The target is a glyoxalase from Bacteroidota, possibly a single domain of the protein, and the starting design is a 64-residue minibinder. All structures here are computed, and every change in binding is a prediction, with nothing measured in the lab.

Target sequence: MNRTDKIKACRPHITIKECKNTSGEEQFQNQVLRPILKFQNELLIKLFLSNCKTYKINFTEFSSEEKYEYIDNIFKKDFKIRASFIGTVIALLTLEEFEKYSVNQQLYNKRIIQMLAERLKNQTA

Starting design: GLSEKEKEKLFKLALEFIKENPENLEHIKLTPEKIKNIGKRVVKQYEASGGKKDPYQVFIDVLI

In silico complex, binder last:
């Protein structure tokens, strides 16, 4: 199997009712990016908590609201951490999908971080 | 911002979404406290859109 086949075979399916007005960018987000985030879910949680330990952040002792604020802020203020997490998603794009991603990279990076932040809030806060 | 009646309606729709999407939400342990906090985040994101975003898309953005 080539790389494209292997990558697509590892992705979970996500069932989302799409509106007929769904943009091409929203379709890419729902059909490509969300499945990758679901596949990477446990790694992303472990990576996030590992980063907290490295920076000596007592994240588990925060209130829920403090956890939400920390999650939102760390990806805005620490571009190395932001790039690392975006990289875990980009690494699992096919080359064709990477071309689509590259056409609107700033938009897709923002959406990846938004979806990641929500997943972290749902599971760690 | 949203009125309390609008917030209550939005929260009820979010609960229906949760009930209809169990496979998409397997990664979340849905305790009463978690559901309450999810509801607050749904309301906050919908308010940030000026009430113009489709609530279904807000539920997707928060939960999936």
């Amino acid at each position: 199997m080539n790389r494209t086949d292997k990558i697509k075979a590892c992705r979970p399916h996500i069932t989302i009712k799409e509106c007929k007005n769904t943009s091409g960018e929203e379709q890419f987000q729902n059909q490509v990016l969300r499945p990758i985030l679901k596949f990477q879910n446990e790694l992303l949680i472990k990576l996030f908590l590992s980063n907290c330990k490295t920076y000596k952040i007592n994240f588990t002792e925060f209130s829920s609201e403090e956890k939400y604020e920390y999650i939102d802020n760390i990806f805005k203020k620490d571009f190395k951490i932001r790039a690392s997490f975006i990289g875990t998603v980009i690494a699992l794009l096919t080359l064709e999908e990477f071309e689509k991603y590259s056409v609107n990279q700033q938009l897709y990076n923002k959406r990846i971080i938004q979806m990641l932040a929500e997943r972290l809030k749902n599971q760690t806060a | 911002g949203l009125s309390e009646k609008e917030k209550e309606k939005l929260f009820k729709l979010a609960l229906e979404f949760i009930k209809e999407n169990p496979e998409n939400l397997e990664h979340i342990k849905l305790t009463p406290e978690k559901i309450k906090n999810i509801g607050k985040r749904v309301v906050k994101q919908y308010e940030a859109s000026g009430g113009k975003k489709d609530p279904y898309q807000v539920f997707i953005d928060v939960l999936i």

The binder meets the target through a loop, its second and third helices, and its last residue. In the loop, N24 hydrogen-bonds to the backbone of target T15, H27 rests against target R119 and Q123, and I28 against target N122. From the second helix, K34, R41 and Q45 make polar contacts along the target's stretch from E118 to A125. The third helix lies against target I16, K17, E26 and R34, while the backbones of binder V62 and I64 bond to target N122 and R119. Each design below mutates the incumbent, the best design so far, and is compared with it.

## Design 1: V62Y

With V62Y, predicted binding goes down sharply. The tyrosine, in the third helix, keeps the backbone bond to target N122 and now presses against target E118. Binder R41 and Q45 both lose hydrogen bonds to that glutamate, so the ring probably crowds its existing partners. V62 stays.

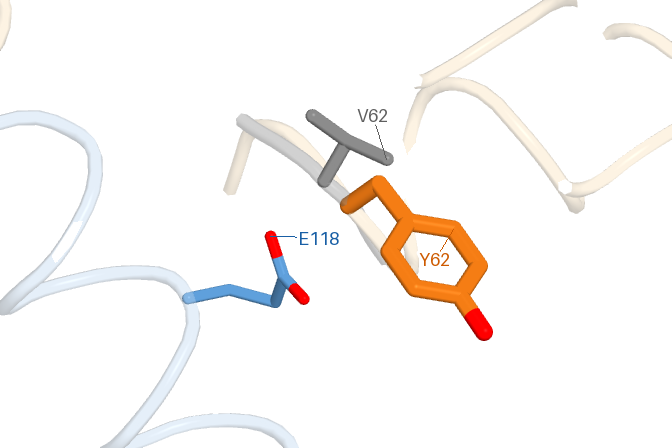
V62Y beside target E118, with the old side chain in gray, the new one in orange and the target's residues in blue. Each close-up shows one of several predicted models, with close polar atoms joined by dashes; the text goes by what most predictions agree on, which may be fewer bonds.

## Design 2: K34Y and I60M

Our model suggests that K34Y with I60M greatly hinders recognition of the target. The lysine's bonds to the backbone of target N122 and A125 give way to a tyrosine that contacts only N122. M60 still leans on target I16 but trades packing against target R34 for a backbone bond. Either mutation could be responsible, and neither is kept.

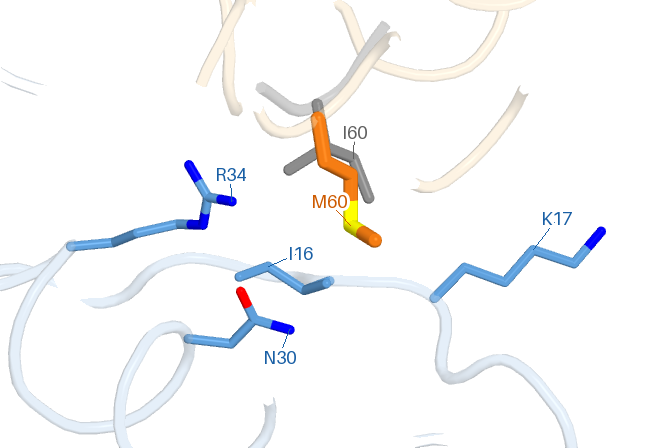
I60M with target I16, K17, N30 and R34.

## Design 3: K34P

Provided K34P is present, the binder's hold on the target is expected to loosen. Proline makes no steady contact, whereas the lysine reaches the backbone of target N122 and A125. Losing that hydrogen-bond donor is a likely cause, and proline may also strain the second helix. K34 stays.

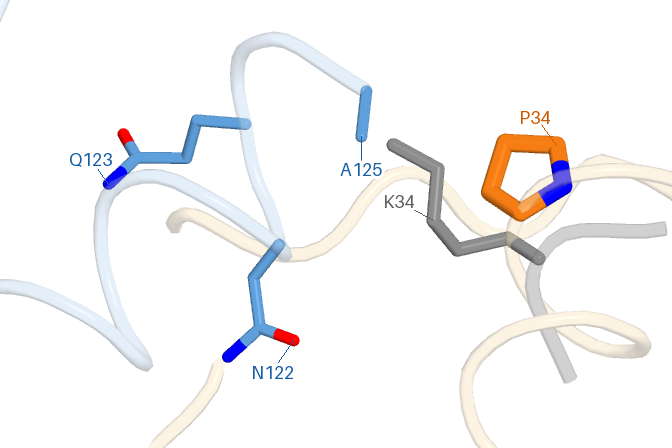
K34P with target N122, Q123 and A125.

## Design 4: Q57F and L63F

With Q57F and L63F, the modelled association seems to hold. Binder position 57 swaps a hydrogen bond to target E26 for packing against target C19, plausibly an even trade. F63, like the leucine, only grazes target N122. The incumbent is unchanged.

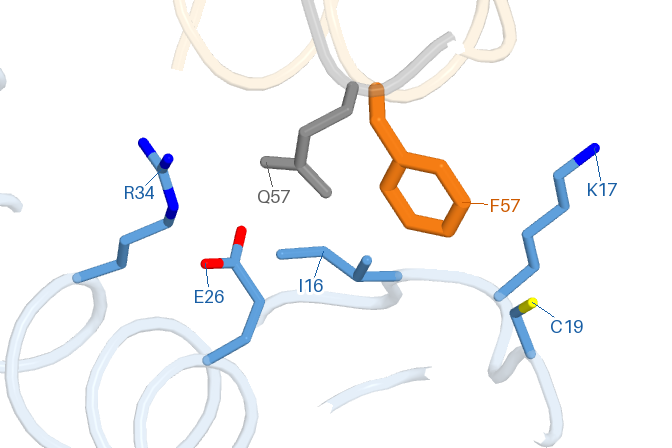
Q57F with target I16, K17, C19, E26 and R34.

## Design 5: N37Q and L63M

With N37Q and L63M introduced, predicted affinity rises. In the second helix, N37 hardly reaches target S64 and Y68, but glutamine, one carbon longer, hydrogen-bonds to both. Binder K34 adds a bond to the backbone of target K121, while M63 remains marginal. The contacts point to Q37, though the two mutations are not tested apart. Both enter the incumbent.

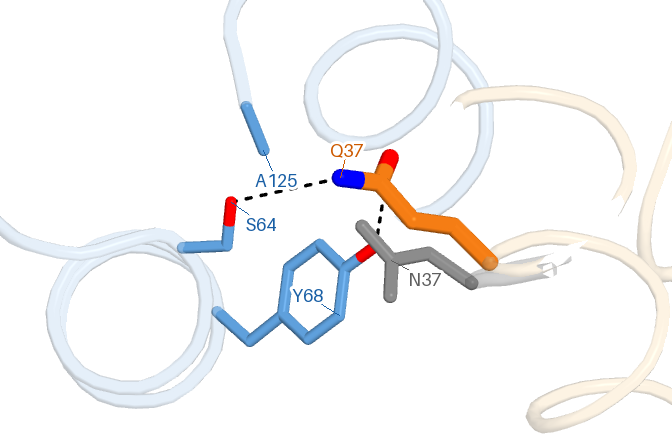
N37Q with target S64, Y68 and A125.

## Design 6: H27E

On adding H27E, computed binding goes up. The loop histidine simply lies against target R119 and Q123. Glutamate forms salt bridges with target K38 and R119 and packs against target K38, N41 and Q123. A negative charge between two positive side chains is the likely source of the gain, and this design becomes the incumbent.

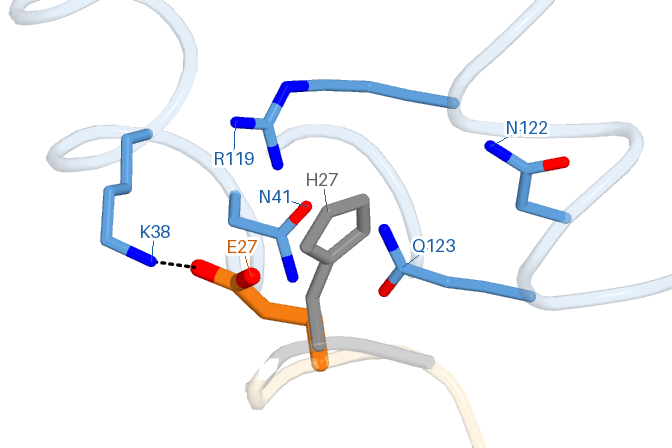
H27E with target K38, N41, R119, N122 and Q123.

## Design 7: E23K and V62T

Our model suggests that E23K with V62T leaves recognition about the same. Binder position 23 still bonds to target K38, and position 62 to target N122. Both bonds use the binder's backbone, which may be why they survive, and threonine is close to valine in size and shape. Neither mutation is carried forward.

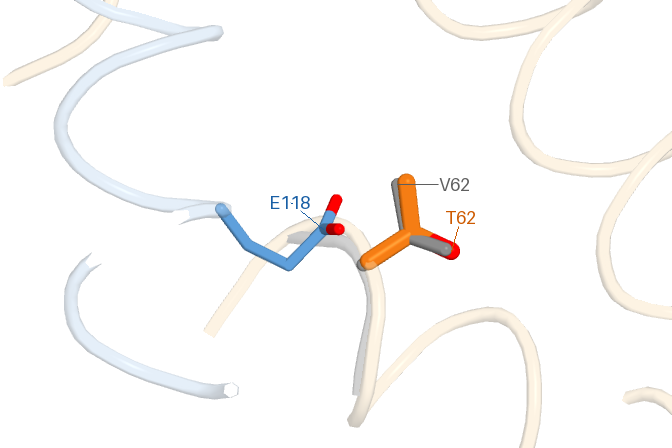
V62T beside target E118.

## Design 8: I28M

With I28M in place, the binder's hold is predicted to loosen greatly. Methionine packs against target N122 as isoleucine does, but its surroundings shift. The backbone bond to target T15 passes from binder N24 to N21, and binder K34 loses contacts with target K121 and N122. The branched isoleucine may help hold the loop in shape, and it stays.

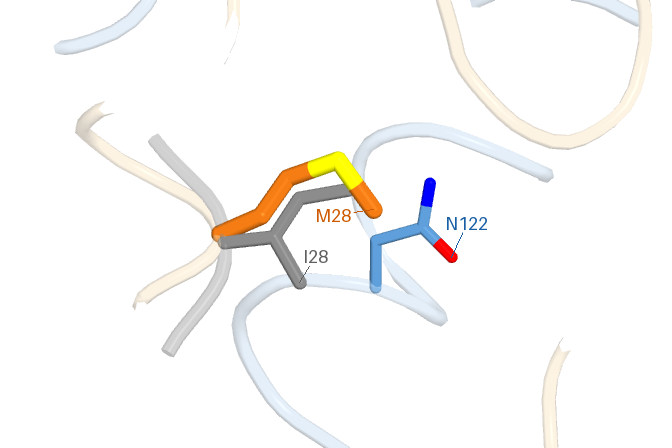
I28M beside target N122.

## Design 9: N24V and I64K

With N24V and I64K, the modelled association seems to deteriorate badly. Valine cannot make the asparagine's side-chain bond to the backbone of target T15, and K64, at the binder's end, takes it over. Binder E23, E26 and E27 each lose a contact with target K38, suggesting a displaced loop. The blame cannot be divided, and both mutations are dropped.

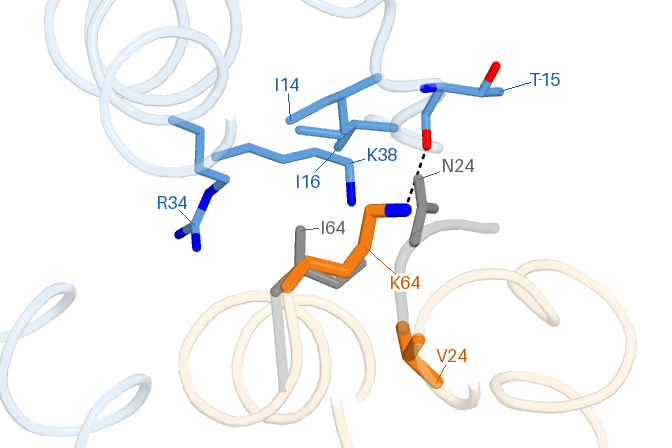
I64K and N24V with target I14, T15, I16, R34 and K38.

## Design 10: N24Q

With N24Q introduced, predicted affinity falls steeply. Glutamine preserves the bond to target T15 and adds packing against target I14, but binder E27 no longer packs against target K38. The longer side chain may nudge the loop, although these small changes hardly explain so large a drop. N24 stays.

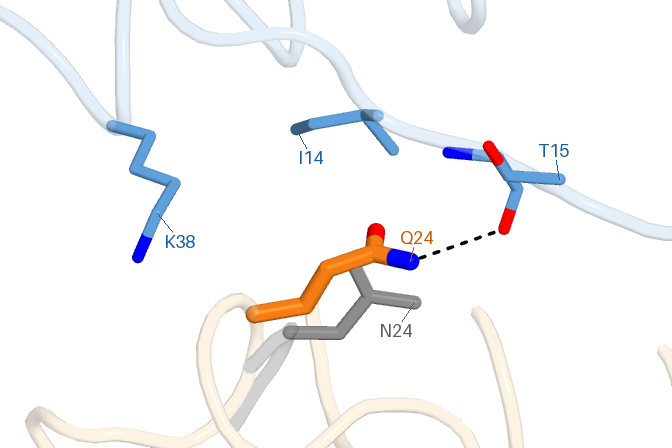
N24Q with target I14, T15 and K38.

## Design 11: V62K

V62K sends computed binding far down. The lysine keeps the backbone bond to target N122 and gains a salt bridge with target E118, yet binder Q45 loses its bond to E118, just as with tyrosine. Since threonine is tolerated in design 7, size seems to be the difficulty here, even with a complementary charge. V62 stays.

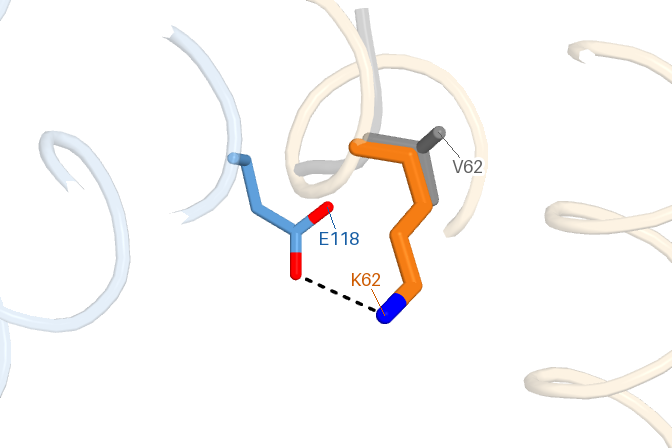
V62K beside target E118.

## Design 12: R41F

Our model suggests that R41F severely hinders recognition. From the second helix, the arginine packs against target Y68 and K121, forms a salt bridge and a hydrogen bond with target E118, and bonds to target N122. Phenylalanine retains only the Y68 packing, and binder Q45 and I64 lose their bonds too. The charged tip appears to organize this patch, and R41 stays.

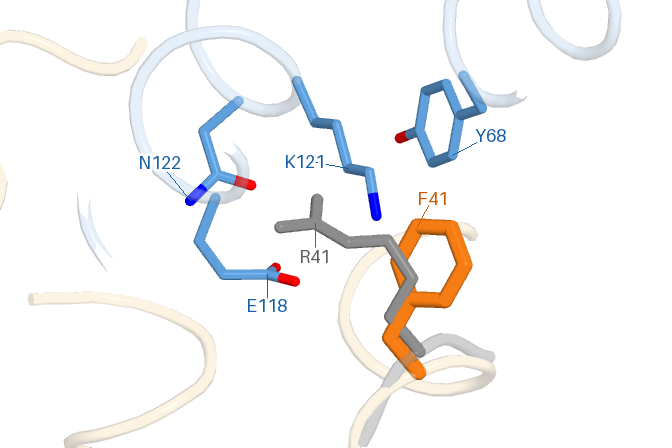
R41F with target Y68, E118, K121 and N122.

## Design 13: E23Q

Given E23Q, the binder's hold is expected to loosen considerably. The backbone bond to target K38 persists, while binder E27 loses its packing on K38, binder Y56 its bond to target K17, and binder I64 shifts from target R119 toward I16 and R34. Lost charge is a poor explanation, since lysine is tolerated here alongside V62T. The cause is unclear, and E23 stays.

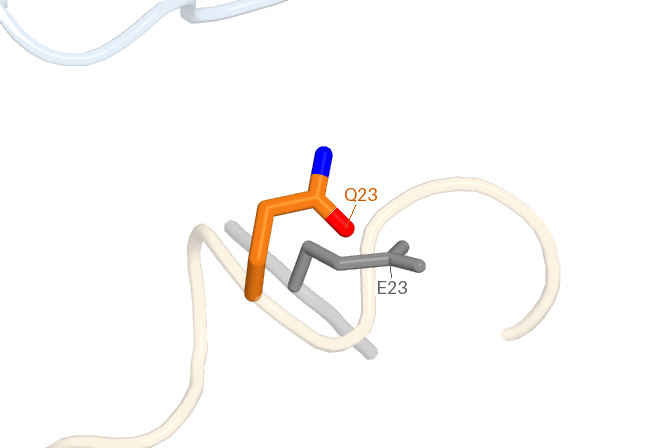
E23Q, with no target residue close enough to be drawn.

## Design 14: D61P

With D61P, the modelled association seems to deteriorate markedly. The aspartate's salt bridge with target R34 disappears, leaving a proline that scarcely reaches the target. Binder Y56 also loses its bond to target K17, so distortion of the third helix may add to the cost. D61 stays.

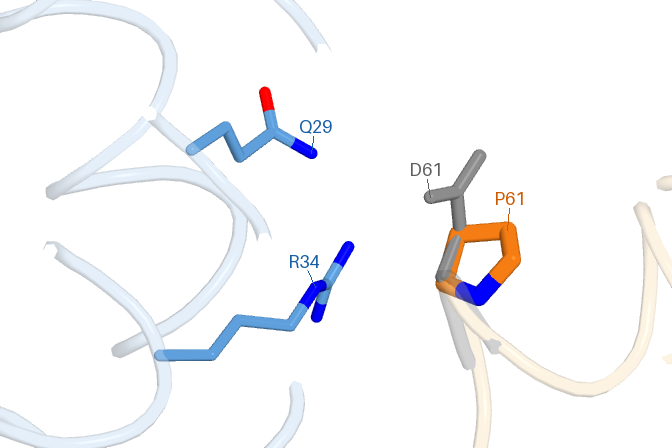
D61P with target Q29 and R34.

## Design 15: N24D and E27L

With N24D and E27L introduced, predicted affinity falls a long way. D24 leaves target T15 for a salt bridge with target K38. L27 gives up both of the glutamate's salt bridges and touches only target Q123, while binder E23 and E26 also let go of K38. The relocated charge does not appear to make up for these losses, and neither mutation is kept.

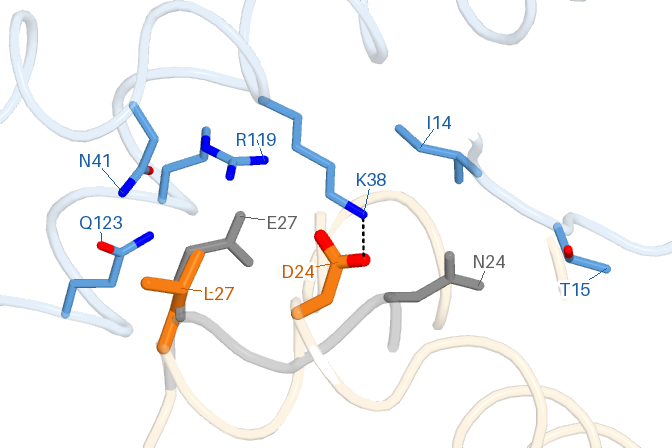
E27L and N24D with target I14, T15, K38, N41, R119 and Q123.

## Design 16: E27A and I38V

With E27A and I38V, predicted binding goes down heavily, and the model cannot place the binder with confidence. There are therefore no reliable new contacts to read. Alanine cannot bridge target K38 and R119, whereas binder I38 only brushes target N122 in the incumbent. That makes E27A the likelier cause, though I38V could disturb the binder's own packing. Both are dropped.

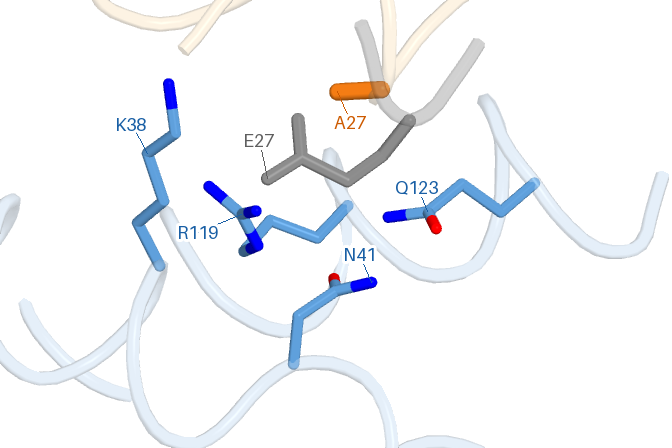
E27A with target K38, N41, R119 and Q123.

## What this target wants

The best design is design 6, carrying H27E, N37Q and L63M. Its modelled interface is confident, and it is predicted to bind far better than the start.

Final design: GLSEKEKEKLFKLALEFIKENPENLEEIKLTPEKIKQIGKRVVKQYEASGGKKDPYQVFIDVMI

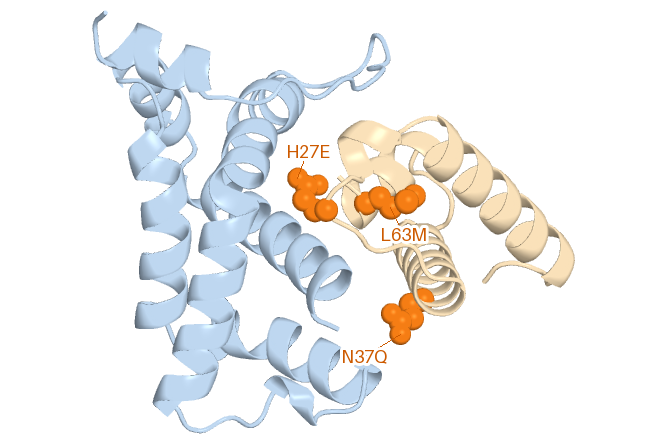
The whole final complex, with the target in pale blue, the binder in pale orange and the side chains that differ from the start as orange spheres.

The predictions favor a largely polar interface with well-placed charges. On the binder, that means glutamate at 27 between target K38 and R119, arginine at 41 against target E118, aspartate at 61 against target R34, and lysine at 34 reaching the target's backbone around N122. Glutamine at 37 appears to have the length needed for target S64 and Y68. In the binder's loop, the model prefers asparagine at 24 for the backbone of target T15, and isoleucine at 28 against target N122.

Binder position 62 seems to need a small side chain that leaves target E118 available to binder R41 and Q45, while 57 and 63 look more permissive. The predictions argue against proline at 34 or 61, glutamine at 23, and hydrophobic replacements for the charges that pair with the target. They also warn against trusting a mutation for its new contact or its chemical similarity, since several such changes come with lost contacts nearby and much weaker predicted binding.